Target, Xenopus thioredoxin: MNQVNDCDELDCVLKKSGRKLVVVALSSKRCGYCKLTTPYLESLIQHMPDVVFIKADVSESQELLEKFKCTGLPAFHFFHNNNRVYFFQGANTEFLGKKIQELRRLCN

Starting antibody Fv, with each chain numbered sequentially: VH: QVQLQESGPGLVKPSQTLSLTCTVSGYSITGVYFWNWIRQHPGKGLEWIGYILANGETDYNPSLKSRVTISRDTSKNQFSLKLSSVTAADTAVYYCARKSYNSAYWGQGTLVTVSS VL: DVVMTQSPLSLPVTLGQPASISCRSSQSLSLGNGNTYLEWFQQRPGQSPRLLIYGVSNRASGVPDRFSGSGSGTDFTLKISRVEAEDVGVYYCYQGFILPATFGQGTKLEIK

Structure prediction before any mutation:
């Protein structure tokens, strides 16, 4: 899963993604449940070539922390055509997976 | 239907390495869960030892980190605990457990006694 | 490390009466105002632990509705509205949000 380290890298990925759903996973080194959700998203990549998955470590970038106004981890921001279309915060991988499937269908 | 079963020697001598295996049935250990080792000292509470993740990464309790290794054999659907240089203080019931945000499946536990 | 402190450590209860167990964490189990990752486990005599409550107040699958969890910040409570004989055992609060994962000392619930 590709990692972005600042807003410029994030903007570059969003521009390159076209009409694909983009899932931005916020994490930190001290986030215990990020250790669950990150591998979960990685397990989806090979089955979802139509979805762009990126990781952003907010513990190493104040810029990303402020941009997303992060109030909890793990957190997931969903983009389509450079617009945020959904936000989810939590560690429920079953819900996360269902939401990704729902949103990818709507982005087709 | 997920079942976890601990196995290994029940008696280990001081200074040796405690070695346990968790055999998982009904689900692949490559699944995205925390694959934990947890122990319970006689008459005391539970202590987290560490886990191995779906991608093979591990995290350990800092109190044990210098002595602990968790590994896996995906072909046998097993993950294992090694704890080196044991003392009587390592006598405990050892559990393996599969955990997510909203679920947990534990093995039955196995008593390991460290005694000369 | 996040220290989880339970009280009481021993809880004798009359059948059919309510029971309440407190847990305090030494640090917040959330980042900001987001989800709080506090869990409760039950260990019946001679059995492995089982998950009762996750995310402060959500009952795990198969857990009777007489069990409820509440709390915020660093103070959390497990309640049993009417204690049954099968509720005898040790109850642990737990956090896996800030590594290392840590348990409370346990509260032994007994029927008096």
């Amino acid at each position: 899963m590709n990692q972005v380290n600042d807003c410029d890298e994030l903007d570059c990925v969003l521009k390159k993604s076209g009409r694909k759903l983009v899932v931005v996973a916020l994490s930190s080194k001290r986030c215990g449940y990020c250790k669950l959700t990150t591998p979960y998203l990685e397990s989806l990549i090979q089955h979802m070539p139509d979805v762009v998955f990126i990781k952003a470590d907010v513990s190493e970038s104040q810029e990303l922390l402020e941009k997303f106004k992060c109030t909890g981890l793990p957190a997931f921001h969903f983009f389509h055509n450079n617009n945020r279309v959904y936000f989810f915060q939590g560690a429920n991988t079953e819900f996360l997976g269902k939401k990704i499937q729902e949103l990818r269908r709507l982005c087709n | 239907q997920v079942q976890l079963q601990e196995s290994g020697p029940g008696l280990v001598k001081p200074s040796q390495t405690l070695s346990l295996t968790c055999t998982v049935s009904g689900y692949s250990i490559t699944g995205v869960y925390f694959w934990n080792w947890i122990r319970q000292h006689p008459g005391k509470g539970l202590e987290w030892i560490g886990y191995i993740l779906a991608n093979g990464e591990t995290d350990y309790n800092p109190s044990l980190k210098s002595r602990v290794t968790i590994s896996r054999d995906t072909s046998k659907n097993q993950f294992s605990l090694k704890l080196s240089s044991v003392t009587a203080a390592d006598t405990a019931v050892y559990y393996c457990a599969r955990k997510s945000y909203n679920s947990a499946y534990w093995g039955q536990g196995t008593l390991v006694t460290v005694s000369s | 490390d996040v220290v989880m402190t339970q009280s009481p450590l021993s809880l004798p209860v009359t059948l059919g009466q309510p029971a309440s167990i407190s847990c305090r964490s030494s640090q917040s189990l959330s980042l900001g105002n987001g989800n709080t990752y506090l869990e409760w486990f039950q260990q019946r005599p001679g059995q492995s632990p089982r998950l009762l409550i996750y995310g402060v107040s959500n009952r795990a699958s198969g857990v009777p509705d007489r069990f409820s969890g509440s709390g915020s910040g660093t103070d959390f409570t497990l309640k049993i509205s009417r204690v049954e004989a099968e509720d005898v055992g040790v109850y642990y609060c737990y956090q896996g949000f800030i590594l290392p994962a840590t348990f409370g000392q346990g509260t032994k619930l007994e029927i008096k």

All structures and effects described here came from computation, and none was measured in an experiment.

## Variant 1: heavy 32 and 33

Heavy V32M+Y33M, in CDR-H1, decreased predicted affinity. Two flexible methionines took the place of a branched side chain and an aromatic ring. Neither this variant nor the starting design could be placed reliably on the target, so no contact could explain the decrease.

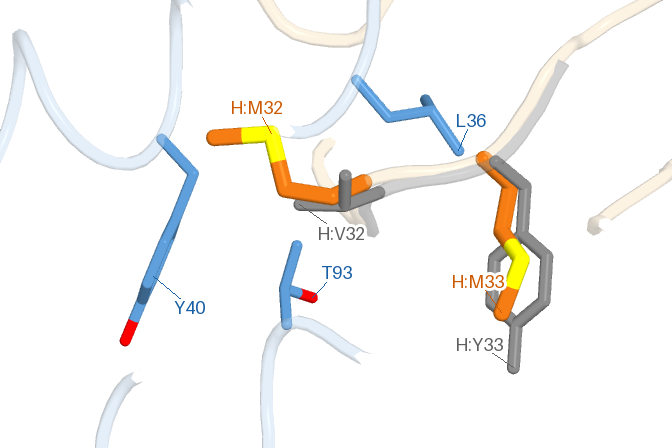
Heavy V32M+Y33M near target Leu36, Tyr40 and Thr93, with the old binder laid onto the new pose, old side chains in gray, new ones in orange and target residues in blue. Throughout, dashed lines are the polar contacts of just the one model drawn; the text goes by what most predictions agree on, which may be fewer bonds.

## Variant 2: heavy 32 and light 31

Heavy V32I + light L31W left predicted affinity about the same. Both replacements added hydrophobic bulk, in CDR-H1 and CDR-L1 respectively, but the binding mode remained uncertain.

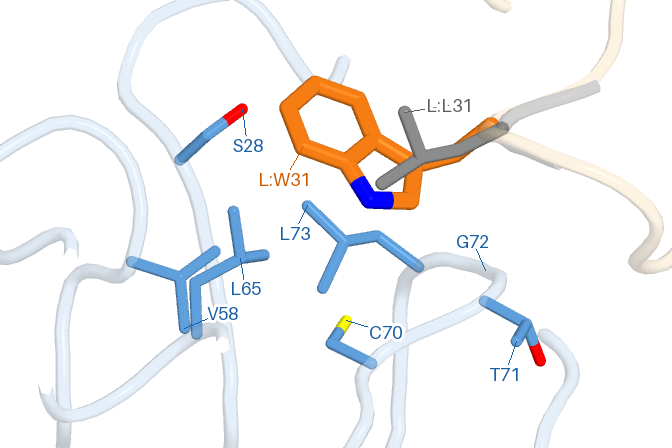
Light L31W with target Val58, Leu65, Cys70 and Leu73.

## Variant 3: light 34

With light G34T, predicted affinity was essentially unchanged. Threonine restricts the backbone more than glycine does, but this CDR-L1 replacement brought no dependable model of the complex.

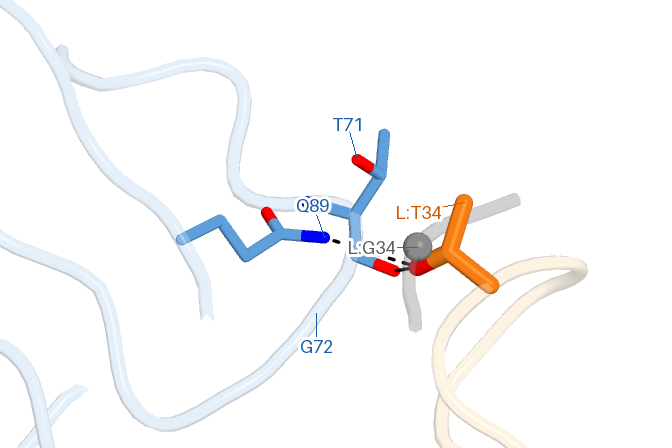
Light G34T beside target Thr71, Gly72 and Gln89.

## Variant 4: heavy 102 and light 96

Heavy N102Y + light G96Y lowered predicted affinity. Each CDR3 loop received a large aromatic ring. With the antibody's placement still unsettled, the cause was unclear.

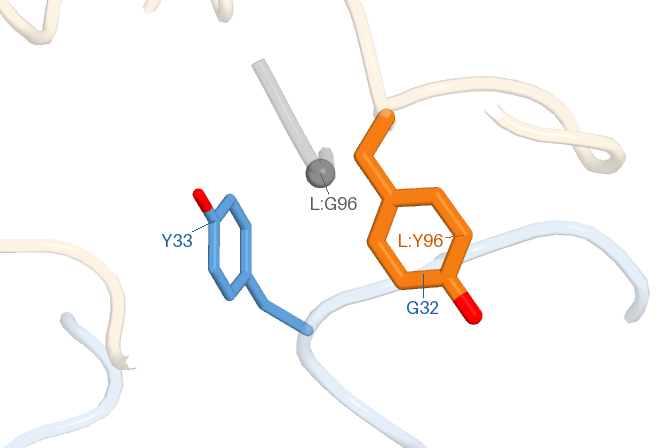
Light G96Y with target Gly32 and Tyr33.

## Variant 5: light 37 and 96

After light Y37R+G96S, predicted affinity decreased. CDR-L1 exchanged an aromatic ring for a positive charge, and CDR-L3 gained a small polar side chain. There were again no trustworthy contacts to interpret, and the starting sequence remained the best design so far.

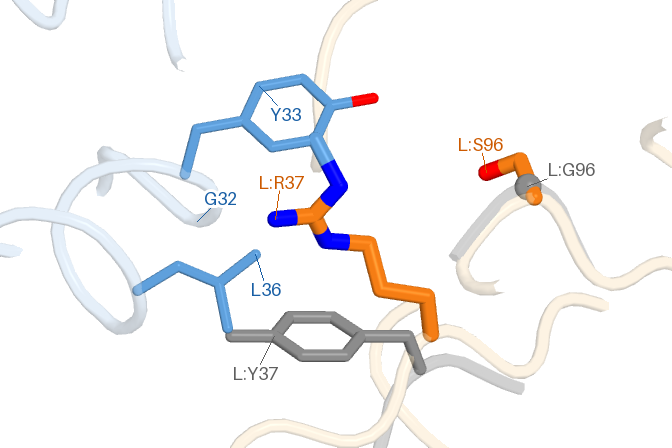
Light Y37R+G96S near target Gly32, Tyr33 and Leu36, with the old binder superimposed on the new pose.

## Variant 6: heavy 59

Heavy D59E made no appreciable difference to predicted affinity. This CDR-H2 replacement kept the negative charge and extended it by one methylene group, leaving the binding mode unresolved.

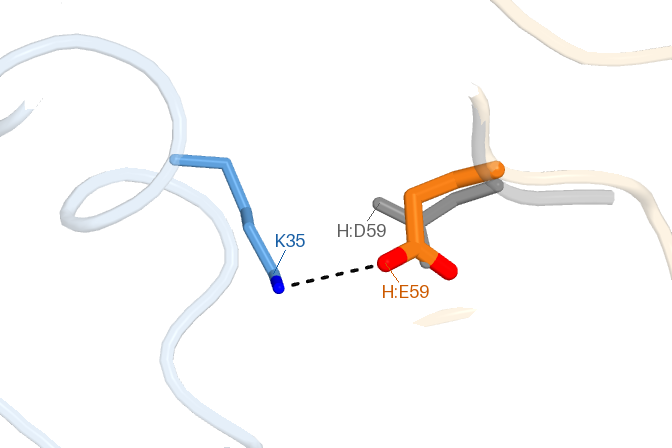
Heavy D59E and target Lys35.

## Variant 7: light 31

Light L31F increased predicted affinity and became the best design so far. The complex could now be modelled with confidence. In CDR-L1, light Phe31 lay against target Leu65, Cys70, Thr71, Gly72 and Leu73, and formed a backbone hydrogen bond with target Gly72.

As the only replacement, it could take the credit. A flat, nonpolar ring probably fitted this largely hydrophobic patch better than leucine did. Tryptophan had brought no gain in variant 2, which suggested that bulk alone was not enough, although heavy V32I clouded that comparison.

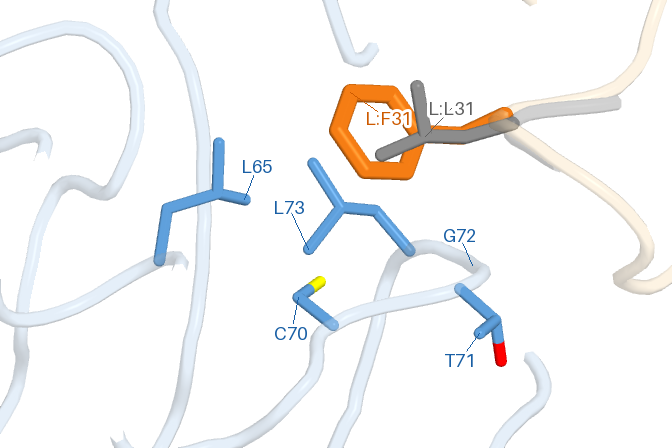
Light L31F among target Leu65, Cys70, Thr71, Gly72 and Leu73.

## Variant 8: heavy 100 and light 37

Adding heavy S100M + light Y37G caused a large decrease in predicted affinity, and neither was kept. Light Tyr37 had rested against target Tyr33 and hydrogen-bonded to the backbone of target Leu73, while heavy Ser100, in CDR-H3, had only grazed target Tyr33 and Leu36.

The variant no longer had a reliable binding mode. Glycine offers neither a ring nor a hydroxyl, making the missing tyrosine a plausible cause, but the larger methionine may also have interfered.

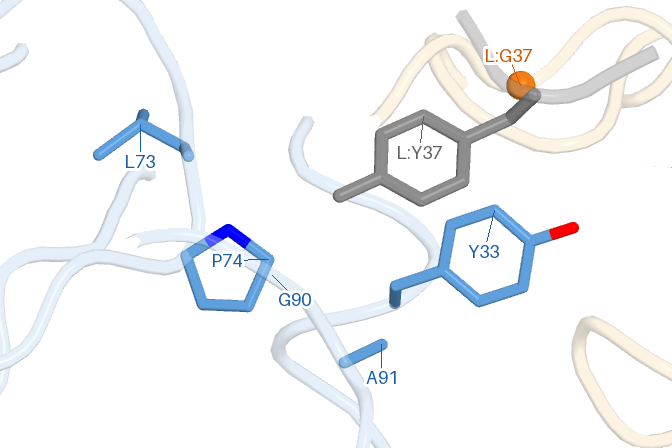
Light Y37G with target Tyr33, Leu73 and Pro74.

## Variant 9: heavy 32, light 35 and 36

Heavy V32H + light N35F+T36G raised predicted affinity, and all three were carried forward. Heavy Val32 had touched target Leu36, Pro39 and Tyr40, whereas histidine kept only Tyr40. In CDR-L1, light Asn35 had hydrogen-bonded to the backbone of target Gln89, while phenylalanine merely brushed target Thr71 and Gln89. Light position 36 made no lasting contact before or after.

Hydrogen bonds also disappeared between heavy Lys99 and target Tyr33, and from light Asn33 and Gly34 to target Thr71. These changes, mostly losses, did not explain the increase.

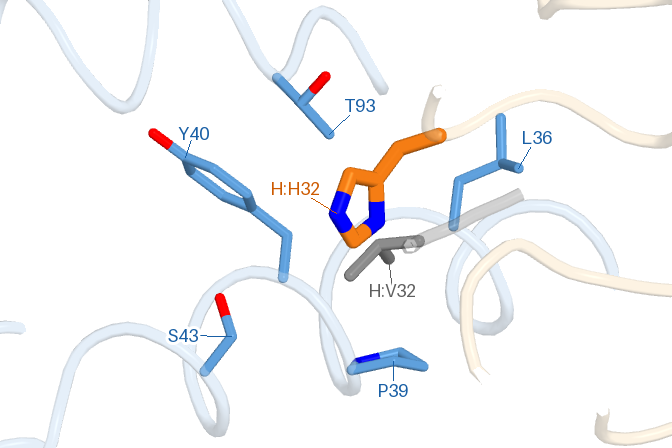
Heavy V32H near target Leu36, Pro39 and Tyr40.

## Variant 10: light 29 and 96

With light L29F+G96L, predicted affinity increased, giving a new best design so far. Light Gly96 had scarcely reached target Gly32 and Tyr33. Leucine packed against both and made a backbone hydrogen bond with that glycine. Elsewhere, heavy Lys99 regained its bond to target Tyr33, and heavy Tyr101 packed against and hydrogen-bonded to target Asn92. Packing was lost between heavy Asn55 and target Pro39, and between light Phe31 and target Gly72.

Leucine may have filled a space that suited neither the tyrosine nor the serine tried earlier, though those were tested in other backgrounds. Light position 29, in CDR-L1, had no steady target contact in either form, but could have contributed indirectly.

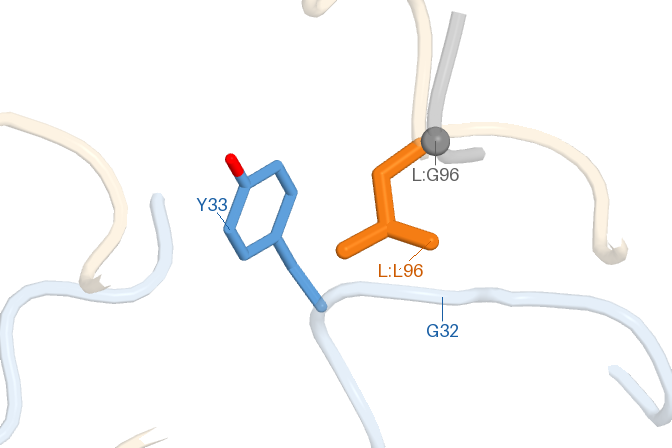
Light G96L beside target Gly32 and Tyr33.

## Variant 11: light 96 and 99

Light L96M+L99D, both in CDR-L3, decreased predicted affinity, so the pair was set aside. Light Leu99 had packed against target Arg30, Gly32 and Lys35, with its backbone hydrogen-bonded to the arginine. Aspartate exchanged all of this for a salt bridge to target Lys35. Heavy Glu57 lost its own bridge to that lysine, although heavy Tyr51 gained a hydrogen bond to it.

Light Met96 retained target Tyr33 but lost Gly32, and light Phe31 and Phe35 lost packing against target Cys70 and Gln89, respectively. Swapping one salt bridge for another probably did little to repay these losses.

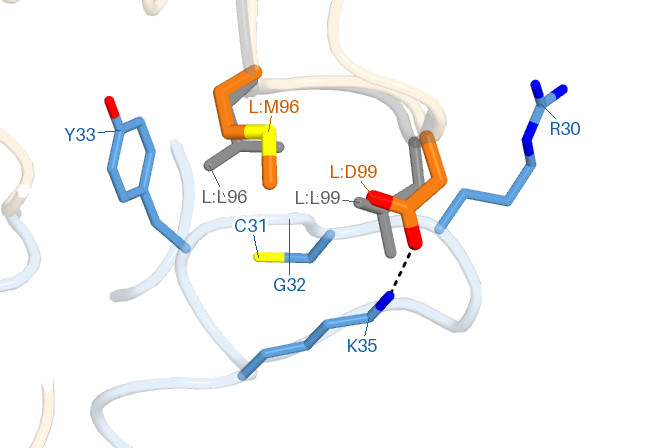
Light L96M+L99D with target Arg30, Gly32, Tyr33 and Lys35.

## Variant 12: heavy 34 and light 96

Heavy F34I + light L96M produced an increase in predicted affinity, and both were retained. In CDR-H1, heavy Phe34 had contacted target Tyr33, Lys35 and Leu36, and the smaller isoleucine kept the latter two. Target Tyr33 also lost its contacts with heavy Lys99 and Tyr101 but gained light Phe97, while heavy Tyr51 settled against target Lys35.

This time light Met96 preserved leucine's contacts, including the backbone bond to target Gly32, so methionine alone was unlikely to explain the previous decrease. Removing the heavy-chain ring may have let CDR-L3 fit more closely around target Tyr33, but neither replacement was tested alone.

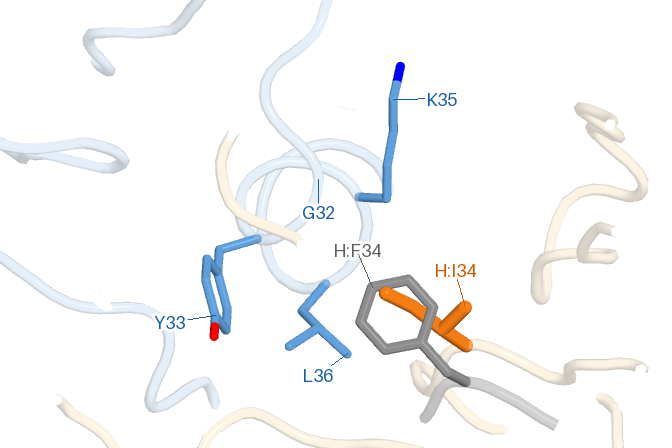
Heavy F34I near target Tyr33, Lys35 and Leu36.

## Variant 13: light 35 and 37

When light F35Y+Y37Q was introduced, predicted affinity fell, and the best design so far stood. Light position 35 stayed in marginal contact with target Thr71 and Gln89. Light Tyr37 had packed against target Tyr33, Gly72 and Leu73, with hydrogen bonds to target Tyr33, Leu73 and Gln89. Glutamine kept only the packing against target Tyr33, which also exchanged light Phe97 for heavy Tyr101 as a neighbour.

Glutamine can form hydrogen bonds, but it probably lacked the reach and broad surface needed to stand in for tyrosine.

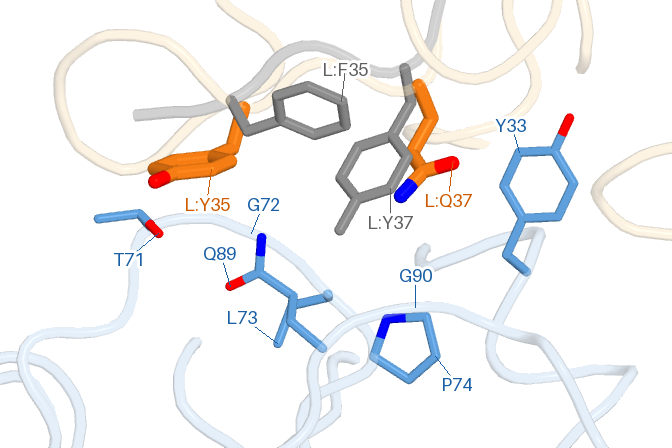
Light F35Y+Y37Q with target Tyr33, Thr71, Leu73 and Gln89.

## Variant 14: heavy 53 and 101

Heavy L53F+Y101F sharply decreased predicted affinity and was not carried forward. In CDR-H3, heavy Phe101 still packed against target Ala91 and Asn92 and also reached Tyr33, but the hydrogen bond to target Asn92 was gone. In CDR-H2, heavy Phe53 kept leucine's contact with target Lys35 and added Pro39, while heavy Ile34 lost touch with that lysine.

The missing hydroxyl, crowding near target Lys35, or both could have outweighed the added hydrophobic contacts.

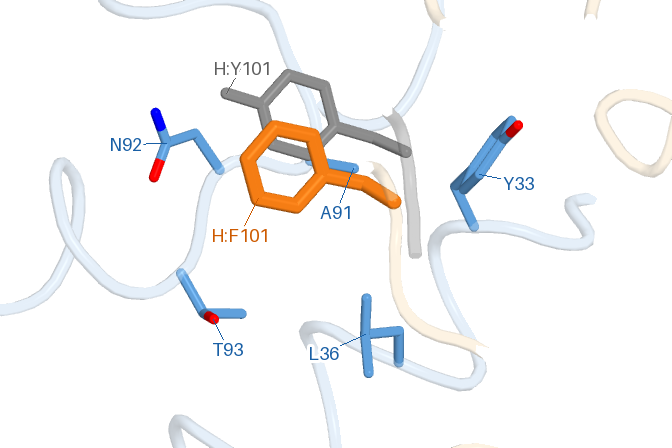
Heavy Y101F beside target Tyr33, Ala91 and Asn92.

## Variant 15: light 97 and 98

With light F97W+I98D, in CDR-L3, predicted affinity increased, and both replacements were kept. Light Ile98 had lain against target Arg30, and aspartate preserved that contact while adding a salt bridge. Light Trp97 stayed against target Tyr33 but lost phenylalanine's contact with target Leu73 and its backbone bond to target Gly32.

The charge pair was the likelier source of the gain, though it was not isolated. Unlike the aspartate in variant 11, this one left heavy Glu57 paired with target Lys35.

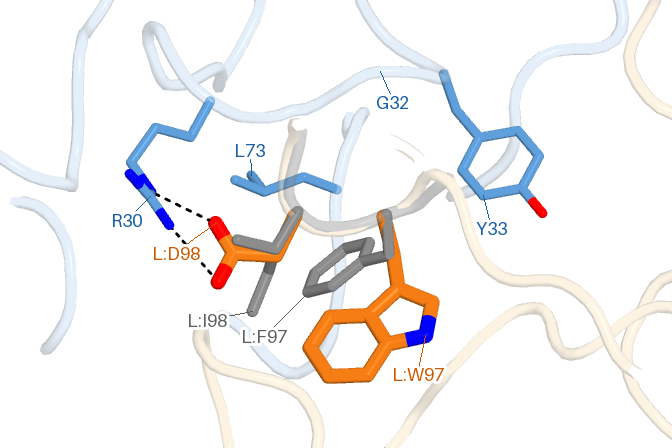
Light F97W+I98D with target Arg30, Gly32, Tyr33 and Leu73.

## The resulting design

Variant 15 was the best design overall: VH: QVQLQESGPGLVKPSQTLSLTCTVSGYSITGHYIWNWIRQHPGKGLEWIGYILANGETDYNPSLKSRVTISRDTSKNQFSLKLSSVTAADTAVYYCARKSYNSAYWGQGTLVTVSS VL: DVVMTQSPLSLPVTLGQPASISCRSSQSFSFGNGFGYLEWFQQRPGQSPRLLIYGVSNRASGVPDRFSGSGSGTDFTLKISRVEAEDVGVYYCYQMWDLPATFGQGTKLEIK

Relative to the start, it carried heavy V32H+F34I and light L29F+L31F+N35F+T36G+G96M+F97W+I98D. Its predicted affinity was far higher, and its interface was modelled with confidence.

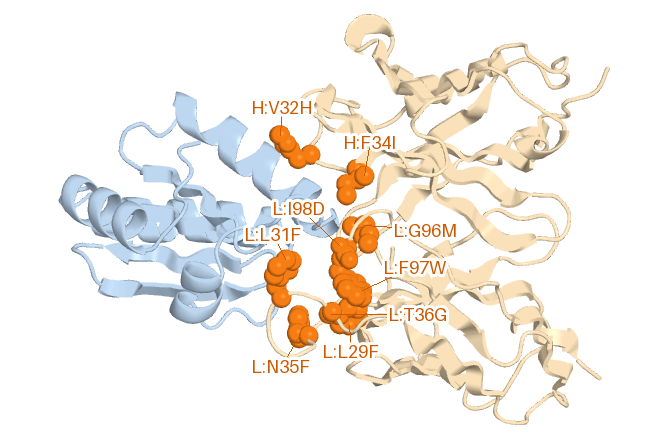
The whole final complex, with the target in pale blue, the binder in pale orange and side chains that differ from the start as orange spheres.

## What the predictions favored

In the light chain, the predictions favored phenylalanine at 31, which finally sat among target Ser28, Val58, Ser59, Leu65 and Leu73 and was the only gain traced to a single replacement. Around target Tyr33, they favored light Tyr37, leucine or methionine at light 96, an aromatic ring at light 97 and a hydrogen bond from light Glu39. Backbone hydrogen bonds joined light Gly32, Met96 and Leu99 to target Cys70, Gly32 and Arg30, respectively.

The preferred charge pattern gave target Arg30 and Lys35 separate acidic partners, light Asp98 and heavy Glu57. The favored heavy chain also placed His32 against target Pro39 and Tyr40, packed its Ile34, Tyr51 and Leu53 around target Lys35, and offered a hydrogen bond from Tyr101 to target Asn92.

The predictions argued against replacing light Tyr37, putting aspartate in place of light Leu99, or enlarging heavy Leu53 while removing the hydroxyl of heavy Tyr101. Each of these cautions rested on variants with paired replacements.